# Side-chain changes in a minibinder against a pyrophosphokinase

The target was 2-amino-4-hydroxy-6-hydroxymethyldihydropteridine pyrophosphokinase from Planctomycetota.

Target sequence: MTARECIAYIALGANLGHPRGMFEDVVRALDAIPGVEVIARSRWHRTAPVGTLDQPDFLNGVVAVRTVLSPEQLWECLCALERRGGRRRSAKNRSGPRTLDLDLLMFGDQTIATDDLTVPHPRMHERAFVLVPLAEIAPFVRHPVLRRSIRELRDAVLATPRKDEPNSVPMSL

Starting binder sequence: MKTKKEIFKMFEEYIKENLEEGLGAYAVAAFIMLSIARENGFSEKERKKLAKEMYKEYKKLKKEQ

Structure prediction before any mutation:
């Protein structure tokens, strides 16, 4: 018996303008990592940017993976994918930057606080664009610090929208 | 149209150039190569087999370091 299997939850976010299929390719890359299996994914949710109509919309979603990797190993993979998928174009290319955000939300019931990684994600409970898609796939999972279900956290954030989040109207069908 | 051999060669070249980045380099290489395979008509079974072969090769290249 080598490593214990855990379920981890990963938030995906990107500006619209990424190549068609990019989120699906990221999900496939995660699934291809030995010891990582994607077991659920939310719908993609579109959120409008705050304060201006000329900014591109943002897409958000969540996946659940079953994994034998350590939280640090999984985080390394996420950081590498984020850098590759979100790399700014060179100065010669005047197009706006493409951004890809990958965040480790929860890793089993573990609590991790290092310089490079905080799990559960320190702001997930404040973010509708995280909690709404997460509740689609894991409504009854309990946040290990707050001891509330994801559904409860989602309902709380929707009842009291926070100003420090991007304006968000989920476009889930 | 890219073949399996061509995709695997691209994988090897990427890993050799980024070997110091460990499992992160593998994740990125898998992202790139599985995307190319999908665009070139590989089935999901073929892509999963390709992924297993890529990881096996990654492990070989790491040991040669």
């Amino acid at each position: 018996m080598t490593a214990r299997e855990c379920i981890a939850y990963i938030a995906l976010g990107a500006n619209l303008g990424h190549p068609r299929g990019m989120f699906e390719d990221v999900v496939r890359a995660l699934d291809a990592i030995p010891g990582v299996e994607v077991i659920a994914r939310s719908r993609w949710h579109r959120t409008a940017p705050v304060g201006t109509l000329d900014q591109p919309d943002f897409l958000n979603g969540v996946v659940a993976v079953r994994t034998v990797l350590s939280p640090e190993q999984l985080w390394e993979c996420l950081c590498a994918l984020e850098r590759r998928g979100g790399r700014r174009r060179s100065a010669k290319n005047r197009s706006g930057p493409r951004t890809l955000d990958l965040d480790l939300l929860m890793f089993g019931d573990q609590t991790i606080a290092t310089d490079d990684l905080t799990v559960p994600h320190p702001r997930m409970h404040e973010r509708a664009f995280v909690l709404v898609p997460l509740a689609e796939i894991a409504p009854f999972v309990r946040h290990p610090v707050l001891r509330r279900s994801i559904r409860e956290l989602r309902d709380a954030v929707l009842a009291t929208p926070r100003k420090d989040e991007p304006n968000s109207v989920p476009m889930s069908l | 149209m890219k073949t399996k051999k061509e995709i695997f060669k691209m994988f090897e070249e990427y890993i050799k150039e980024n070997l110091e980045e460990g499992l992160g380099a593998y994740a990125v290489a898998a992202f790139i190569m599985l995307s190319i395979a999908r665009e070139n008509g590989f089935s999901e079974k073929e892509r999963k087999k390709l992924a297993k072969e890529m990881y096996k090769e990654y492990k070989k290249l790491k040991k040669e370091q």

Every structure and outcome described here was predicted by computation, and none was measured.

## Leu23Phe/Phe31Lys

The Leu23Phe/Phe31Lys variant ranked worse than the starting binder, which remained the working design. On the binder's second helix, Leu23 had rested against target Leu69 and Cys77, and Phe31 against target Asp25, Val26, Leu81 and Arg84. The variant could not be placed reliably on the target. A charged lysine probably suited that partly nonpolar patch poorly, but either change could have been responsible.

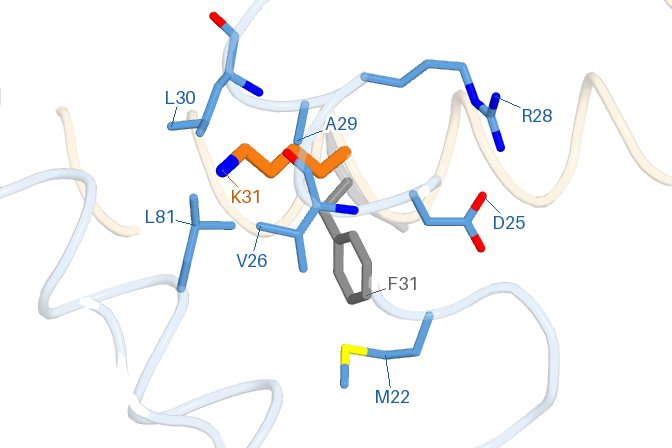
Phe31Lys overlaid on the earlier pose near target Asp25, Val26 and Leu81, with the old side chain gray, the new one orange and target residues blue. Only one of the repeated predictions is pictured each time, with dashes for its possible hydrogen bonds; the description keeps to bonds found in a majority of the models.

## Leu23Gln

With Leu23Gln, the modelled interaction became much weaker, and no dependable binding position emerged. Glutamine is similar in size to leucine but polar, suggesting that the surface at target Leu69 and Cys77 needed a hydrophobic partner.

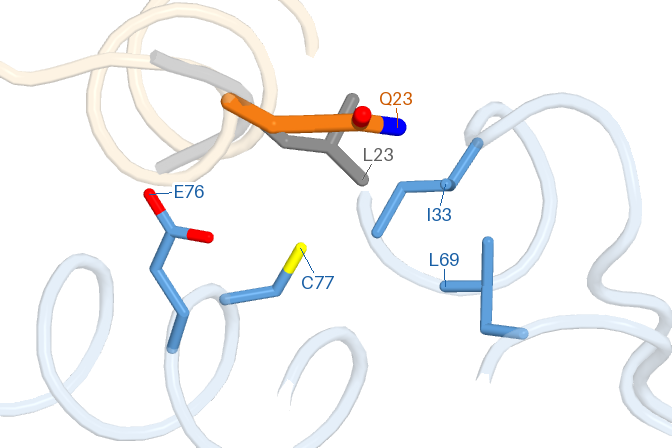
Leu23Gln overlaid on the earlier pose, beside target Ile33, Leu69 and Cys77.

## Gly22Ala/Tyr55Ile

The calculation disfavored Gly22Ala/Tyr55Ile. Binder Gly22, in a loop, had only grazed target Glu76, while Tyr55, on the third helix, had leaned on target Pro34. The variant's placement was uncertain. Alanine may have restricted the loop, but its effect could not be separated from that of isoleucine.

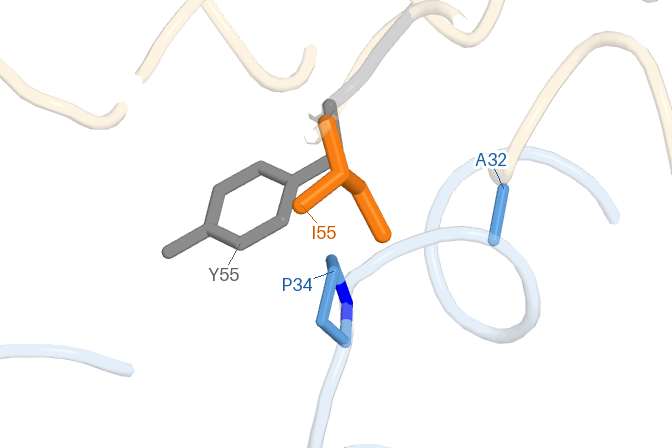
Tyr55Ile superimposed on the earlier pose, with target Ala32 and Pro34.

## Glu20Lys/Glu44Asp

Predicted affinity increased with Glu20Lys/Glu44Asp, and this variant became the working design. On the binder's third helix, Asp44 formed a salt bridge with target Arg28, where Glu44 had made no lasting contact. Position 20, on the first helix, had no steady partner before or after. Binder Leu23 also gained packing against target Pro34, and binder Arg38 against target Gly21 and Asp25, while binder Ala51 left target Ala32. The bridge was a tempting explanation, but the two changes came together.

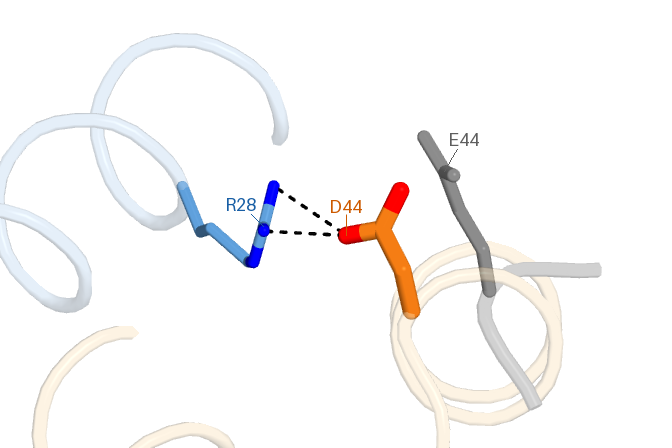
Glu44Asp beside target Arg28.

## Tyr55Ser

Tyr55Ser ranked far better and was carried forward. The tyrosine had lain against target Pro34, whereas serine only brushed target Ala32 and Pro34. Elsewhere, binder Leu34 reached target Ala29, binder Lys59 reached target Pro34, and binder Arg47 formed a salt bridge with target Asp25, although binder Ser35 lost its packing there. The bulky ring may have held the surfaces apart: a side chain can touch the target and still obstruct a better fit.

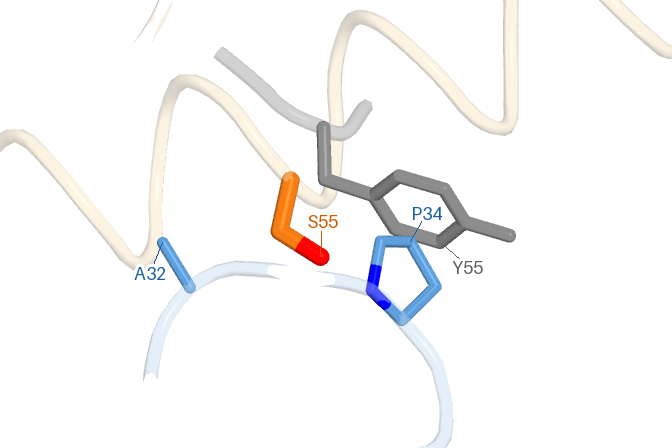
Tyr55Ser with target Ala32 and Pro34.

## Arg47Leu

Arg47Leu left predicted affinity about the same and was not kept. This third-helix position exchanged its salt bridge with target Asp25 for packing against target Arg28. Binder Arg38 also came near that like-charged arginine, and binder Leu34 lost target Ala29. Arginine's hydrocarbon stem can support nonpolar contact, which may have offset these costs.

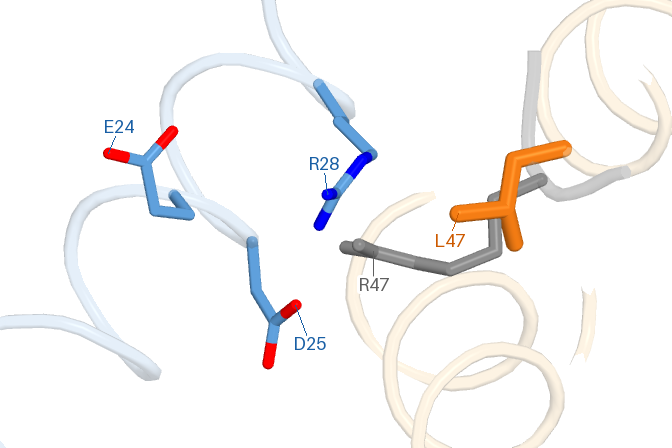
Arg47Leu near target Glu24, Asp25 and Arg28.

## Ser55Phe/Lys59Tyr

Ser55Phe/Lys59Tyr was strongly disfavored by the calculation. Binder Phe55 put a ring back against target Pro34, while Tyr59 failed to keep the contact that Lys59 had made with that proline. Binder Leu34 also lost target Ala29. Renewed crowding at position 55 was plausible, though losing the lysine could also have mattered.

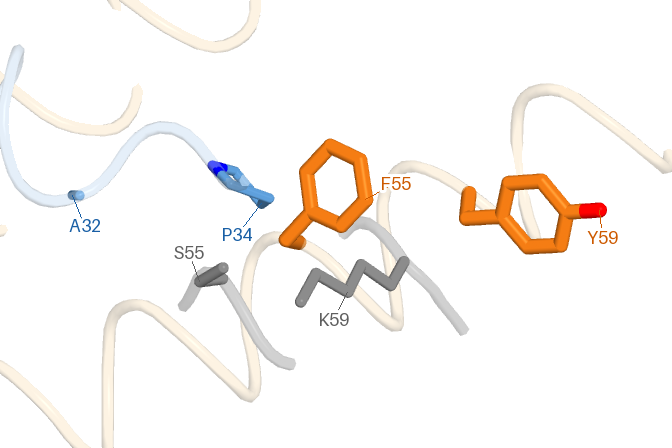
Ser55Phe/Lys59Tyr beside target Ala32 and Pro34.

## Phe31Asn/Asp44Glu

Predicted affinity decreased sharply with Phe31Asn/Asp44Glu, and the binder found no convincing placement. Binder Phe31 had nestled among target Met22, Asp25, Val26, Leu81, Arg84 and Gly85, while binder Asp44 had paired with target Arg28. A small, polar asparagine probably could not fill the ring's place, but this variant alone did not separate the changes.

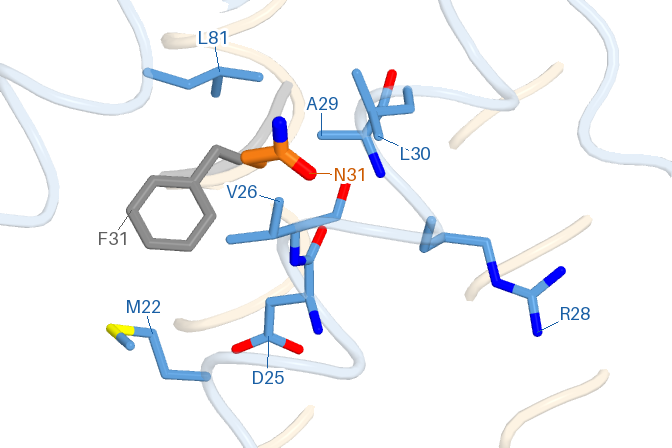
Phe31Asn overlaid on the earlier pose, among target Met22, Asp25, Val26 and Leu81.

## Asp44Glu

On its own, Asp44Glu ranked about level with the working design, which kept Asp44. Either acid formed the salt bridge with target Arg28. This pointed to Phe31Asn as the main cause of the preceding loss, and cautioned against crediting the earlier Glu20Lys/Glu44Asp gain to aspartate alone.

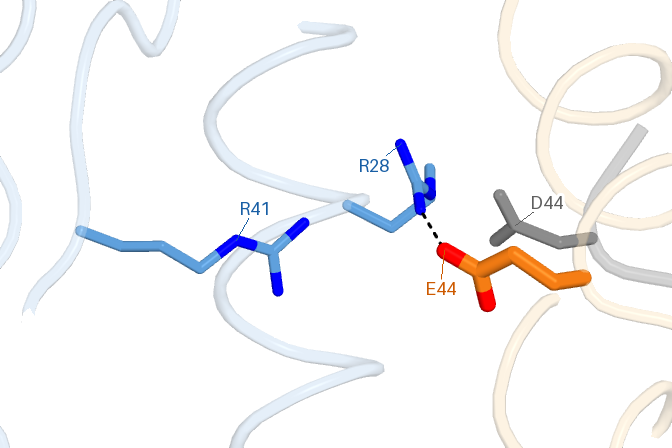
Asp44Glu with target Arg28 and Arg41.

## Arg47Gln

The modelled interaction was essentially unchanged by Arg47Gln, so arginine stayed. Glutamine gave up the salt bridge to target Asp25 but lay against target Arg28 and hydrogen-bonded to it, while binder Leu34 lost target Ala29. As with leucine, a new partner seemed to compensate for the old one.

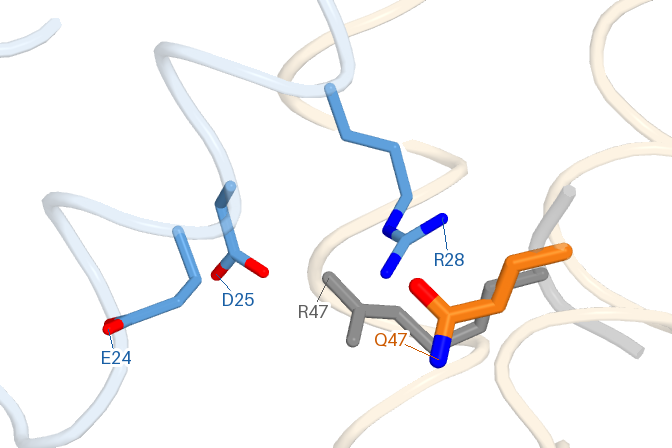
Arg47Gln near target Glu24, Asp25 and Arg28.

## Arg38Ser

Arg38Ser ranked far worse than the working design. From the binder's second helix, Arg38 had packed against target Gly21 and Asp25 and formed a salt bridge with the latter. Serine offered only a hydrogen bond to that aspartate, apparently a poor substitute for arginine's reach and positive charge.

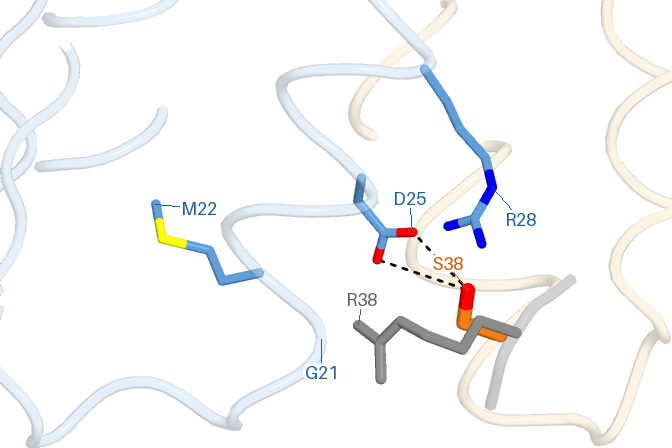
Arg38Ser with target Gly21, Met22, Asp25 and Arg28.

## Arg38His

With Arg38His, predicted affinity decreased greatly. Histidine still touched target Gly21 and hydrogen-bonded to target Asp25, but the salt bridge and packing with the aspartate were gone. Since histidine is mostly uncharged at neutral pH, both replacements suggested that this position needed a long, positive side chain.

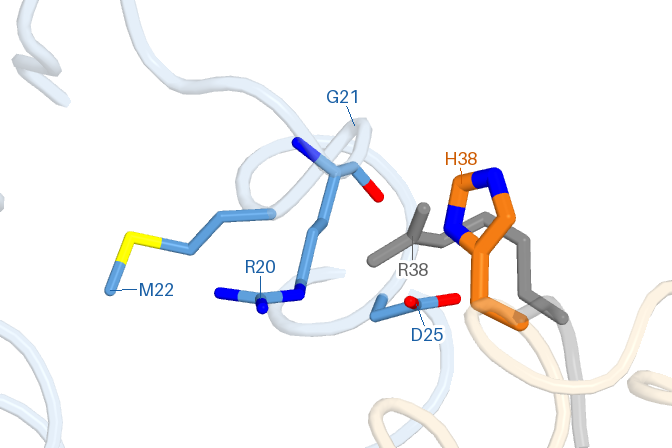
Arg38His beside target Gly21 and Asp25.

## Arg47Ile

Arg47Ile was neither favored nor disfavored by the calculation and was not adopted. Like leucine, isoleucine traded the bridge to target Asp25 for packing against target Arg28. Again binder Arg38 approached that arginine and binder Leu34 lost target Ala29. Salt bridges to the same aspartate thus seemed unequal in value: binder Arg47 was replaceable, whereas Arg38 had not been.

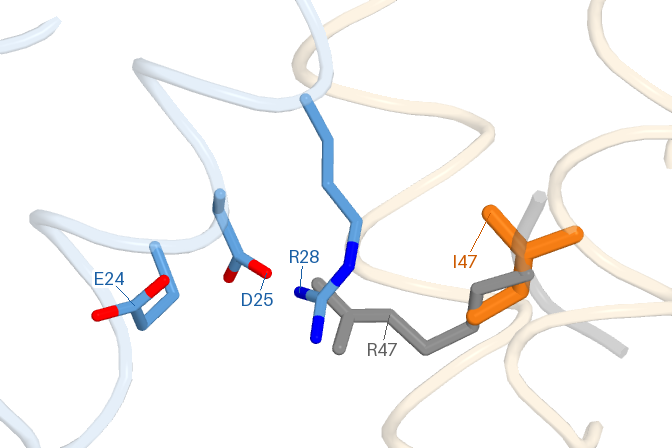
Arg47Ile near target Glu24, Asp25 and Arg28.

## Tyr26Trp

Tyr26Trp weakened the modelled interaction. On the binder's second helix, Tyr26 had covered target Ala32, Ile33 and Pro34 and hydrogen-bonded to the Ala32 backbone. Tryptophan preserved the bond but packed only against the proline. Binder Ala51 and Ser55 gained contact with target Ala32, while binder Asp44 came near the like-charged target Glu24. The larger ring may have shifted the binder into a less suitable position.

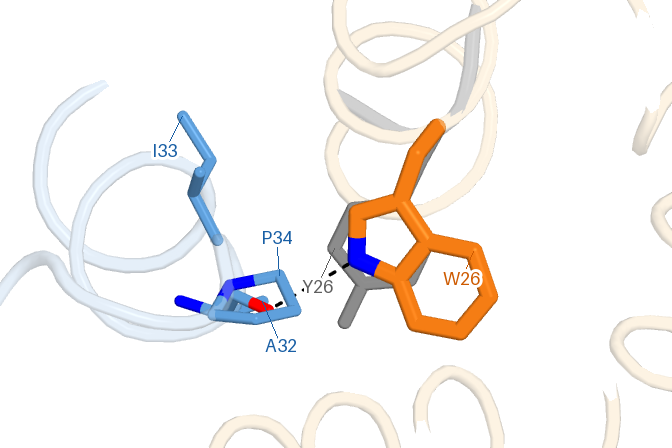
Tyr26Trp with target Ala32, Ile33 and Pro34.

## Ser35Asp

The calculation heavily disfavored Ser35Asp. Binder Ser35, on the second helix, had hydrogen-bonded to target Asp25. The change replaced that bond with neighboring negative charges, making repulsion the likely explanation.

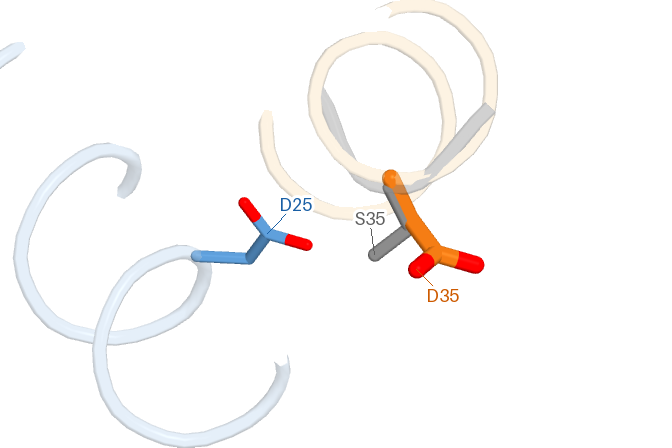
Ser35Asp beside target Asp25.

## Tyr26Leu

Tyr26Leu strengthened the modelled interaction and joined the working design. Leucine kept only the contact with target Pro34, giving up tyrosine's other packing and its backbone hydrogen bond. However, binder Ala51 now met target Asp31 and Ala32, and binder Arg47 lay against target Arg28, although binder Leu34 lost target Ala29. Taken with the tryptophan result, this suggested that less bulk here let the third helix settle more comfortably.

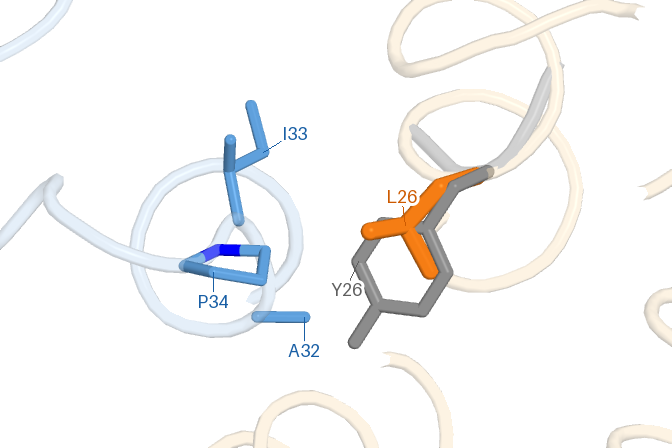
Tyr26Leu with target Ala32, Ile33 and Pro34.

## Tyr58Leu

Tyr58Leu ranked worse than the new working design. On the third helix, leucine kept tyrosine's contact with target Pro34 and added target Ala32, and the second helix gained packing against target Met22, Asp25 and Leu81. Yet binder Ser35 lost its hydrogen bond to target Asp25, binder Leu26 left target Pro34, and binder Arg47 left target Arg28. These losses may have outweighed the gains, though the contacts gave no clear answer.

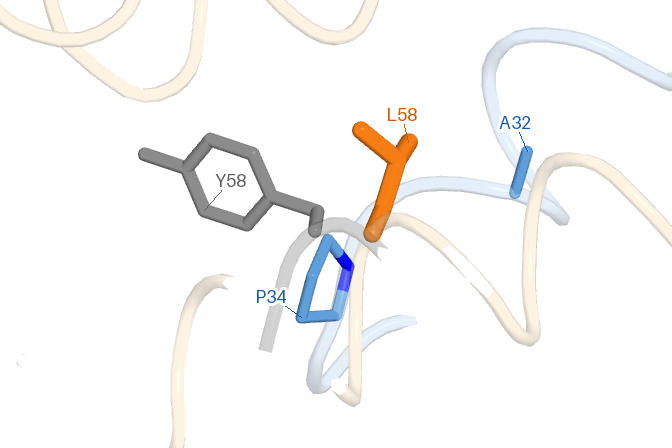
Tyr58Leu beside target Ala32 and Pro34.

## Leu34Ala/Arg47Leu

Predicted affinity decreased with Leu34Ala/Arg47Leu. Both binder positions still touched target Arg28, but position 47 lost its bridge to target Asp25, while binder Ser55 gained a hydrogen bond to the target Ala32 backbone. Shortening Leu34 on the second helix was the likelier cause, since Arg47Leu alone had been neutral, albeit in an earlier working design.

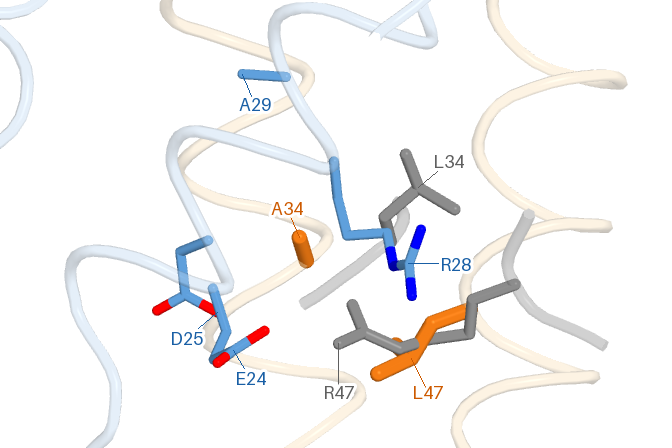
Leu34Ala/Arg47Leu near target Asp25, Arg28 and Ala29.

## Ser55Trp

Ser55Trp made the modelled interaction much weaker. Serine had by now been resting against target Ala32, whereas tryptophan met target Pro34. Binder Leu23 also reached that proline, but binder Arg47, Ala51 and Lys59 lost their packing with target Arg28, Asp31 and Pro34, respectively. This single change supported the idea that bulk at position 55 displaced the third helix.

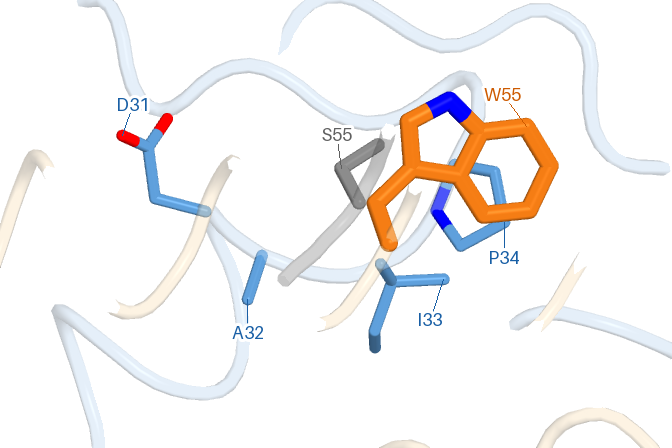
Ser55Trp with target Asp31, Ala32, Ile33 and Pro34.

## The final design: Glu20Lys/Tyr26Leu/Glu44Asp/Tyr55Ser

The best design carried Glu20Lys/Tyr26Leu/Glu44Asp/Tyr55Ser. It ranked far better than the starting binder, and its interface was predicted with confidence.

Final binder sequence: MKTKKEIFKMFEEYIKENLKEGLGALAVAAFIMLSIARENGFSDKERKKLAKEMSKEYKKLKKEQ

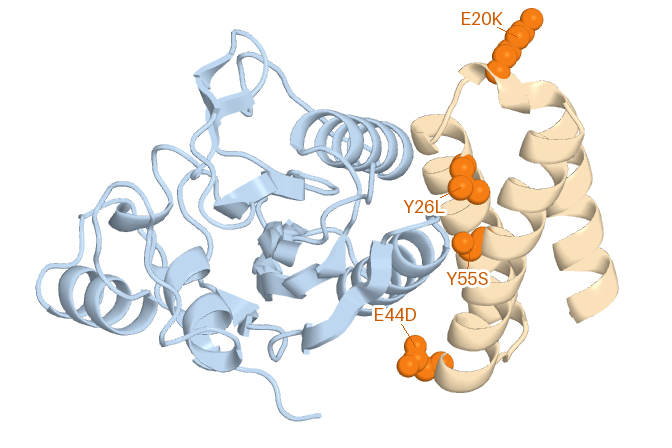
The whole final complex, with the target pale blue, the binder pale orange and side chains that differ from the start as orange spheres.

## What this target wanted from a binder

The predictions favored a hydrophobic face on the binder's second helix, with Leu23 against target Ile33 and Leu69, and the Phe31 ring among target Met22, Val26, Leu81 and Arg84. Variants with polar residues at these positions lost a reliable placement. Beside that face, target Asp25 was best served by the long, positive binder Arg38 and the neutral hydrogen-bond donor Ser35.

Near target Ala32 and Pro34, the calculation preferred a small serine at binder position 55 and leucine at 26, but tyrosine over leucine at 58, so smaller was not always better. Around target Arg28 it was more tolerant, accepting either acid at binder position 44 and arginine, glutamine, leucine or isoleucine at 47, while probably favoring leucine at 34.

By these predictions, the things to avoid were polarity in the hydrophobic face, loss of the arginine at binder position 38, an acid at 35, and large rings at 26 or 55.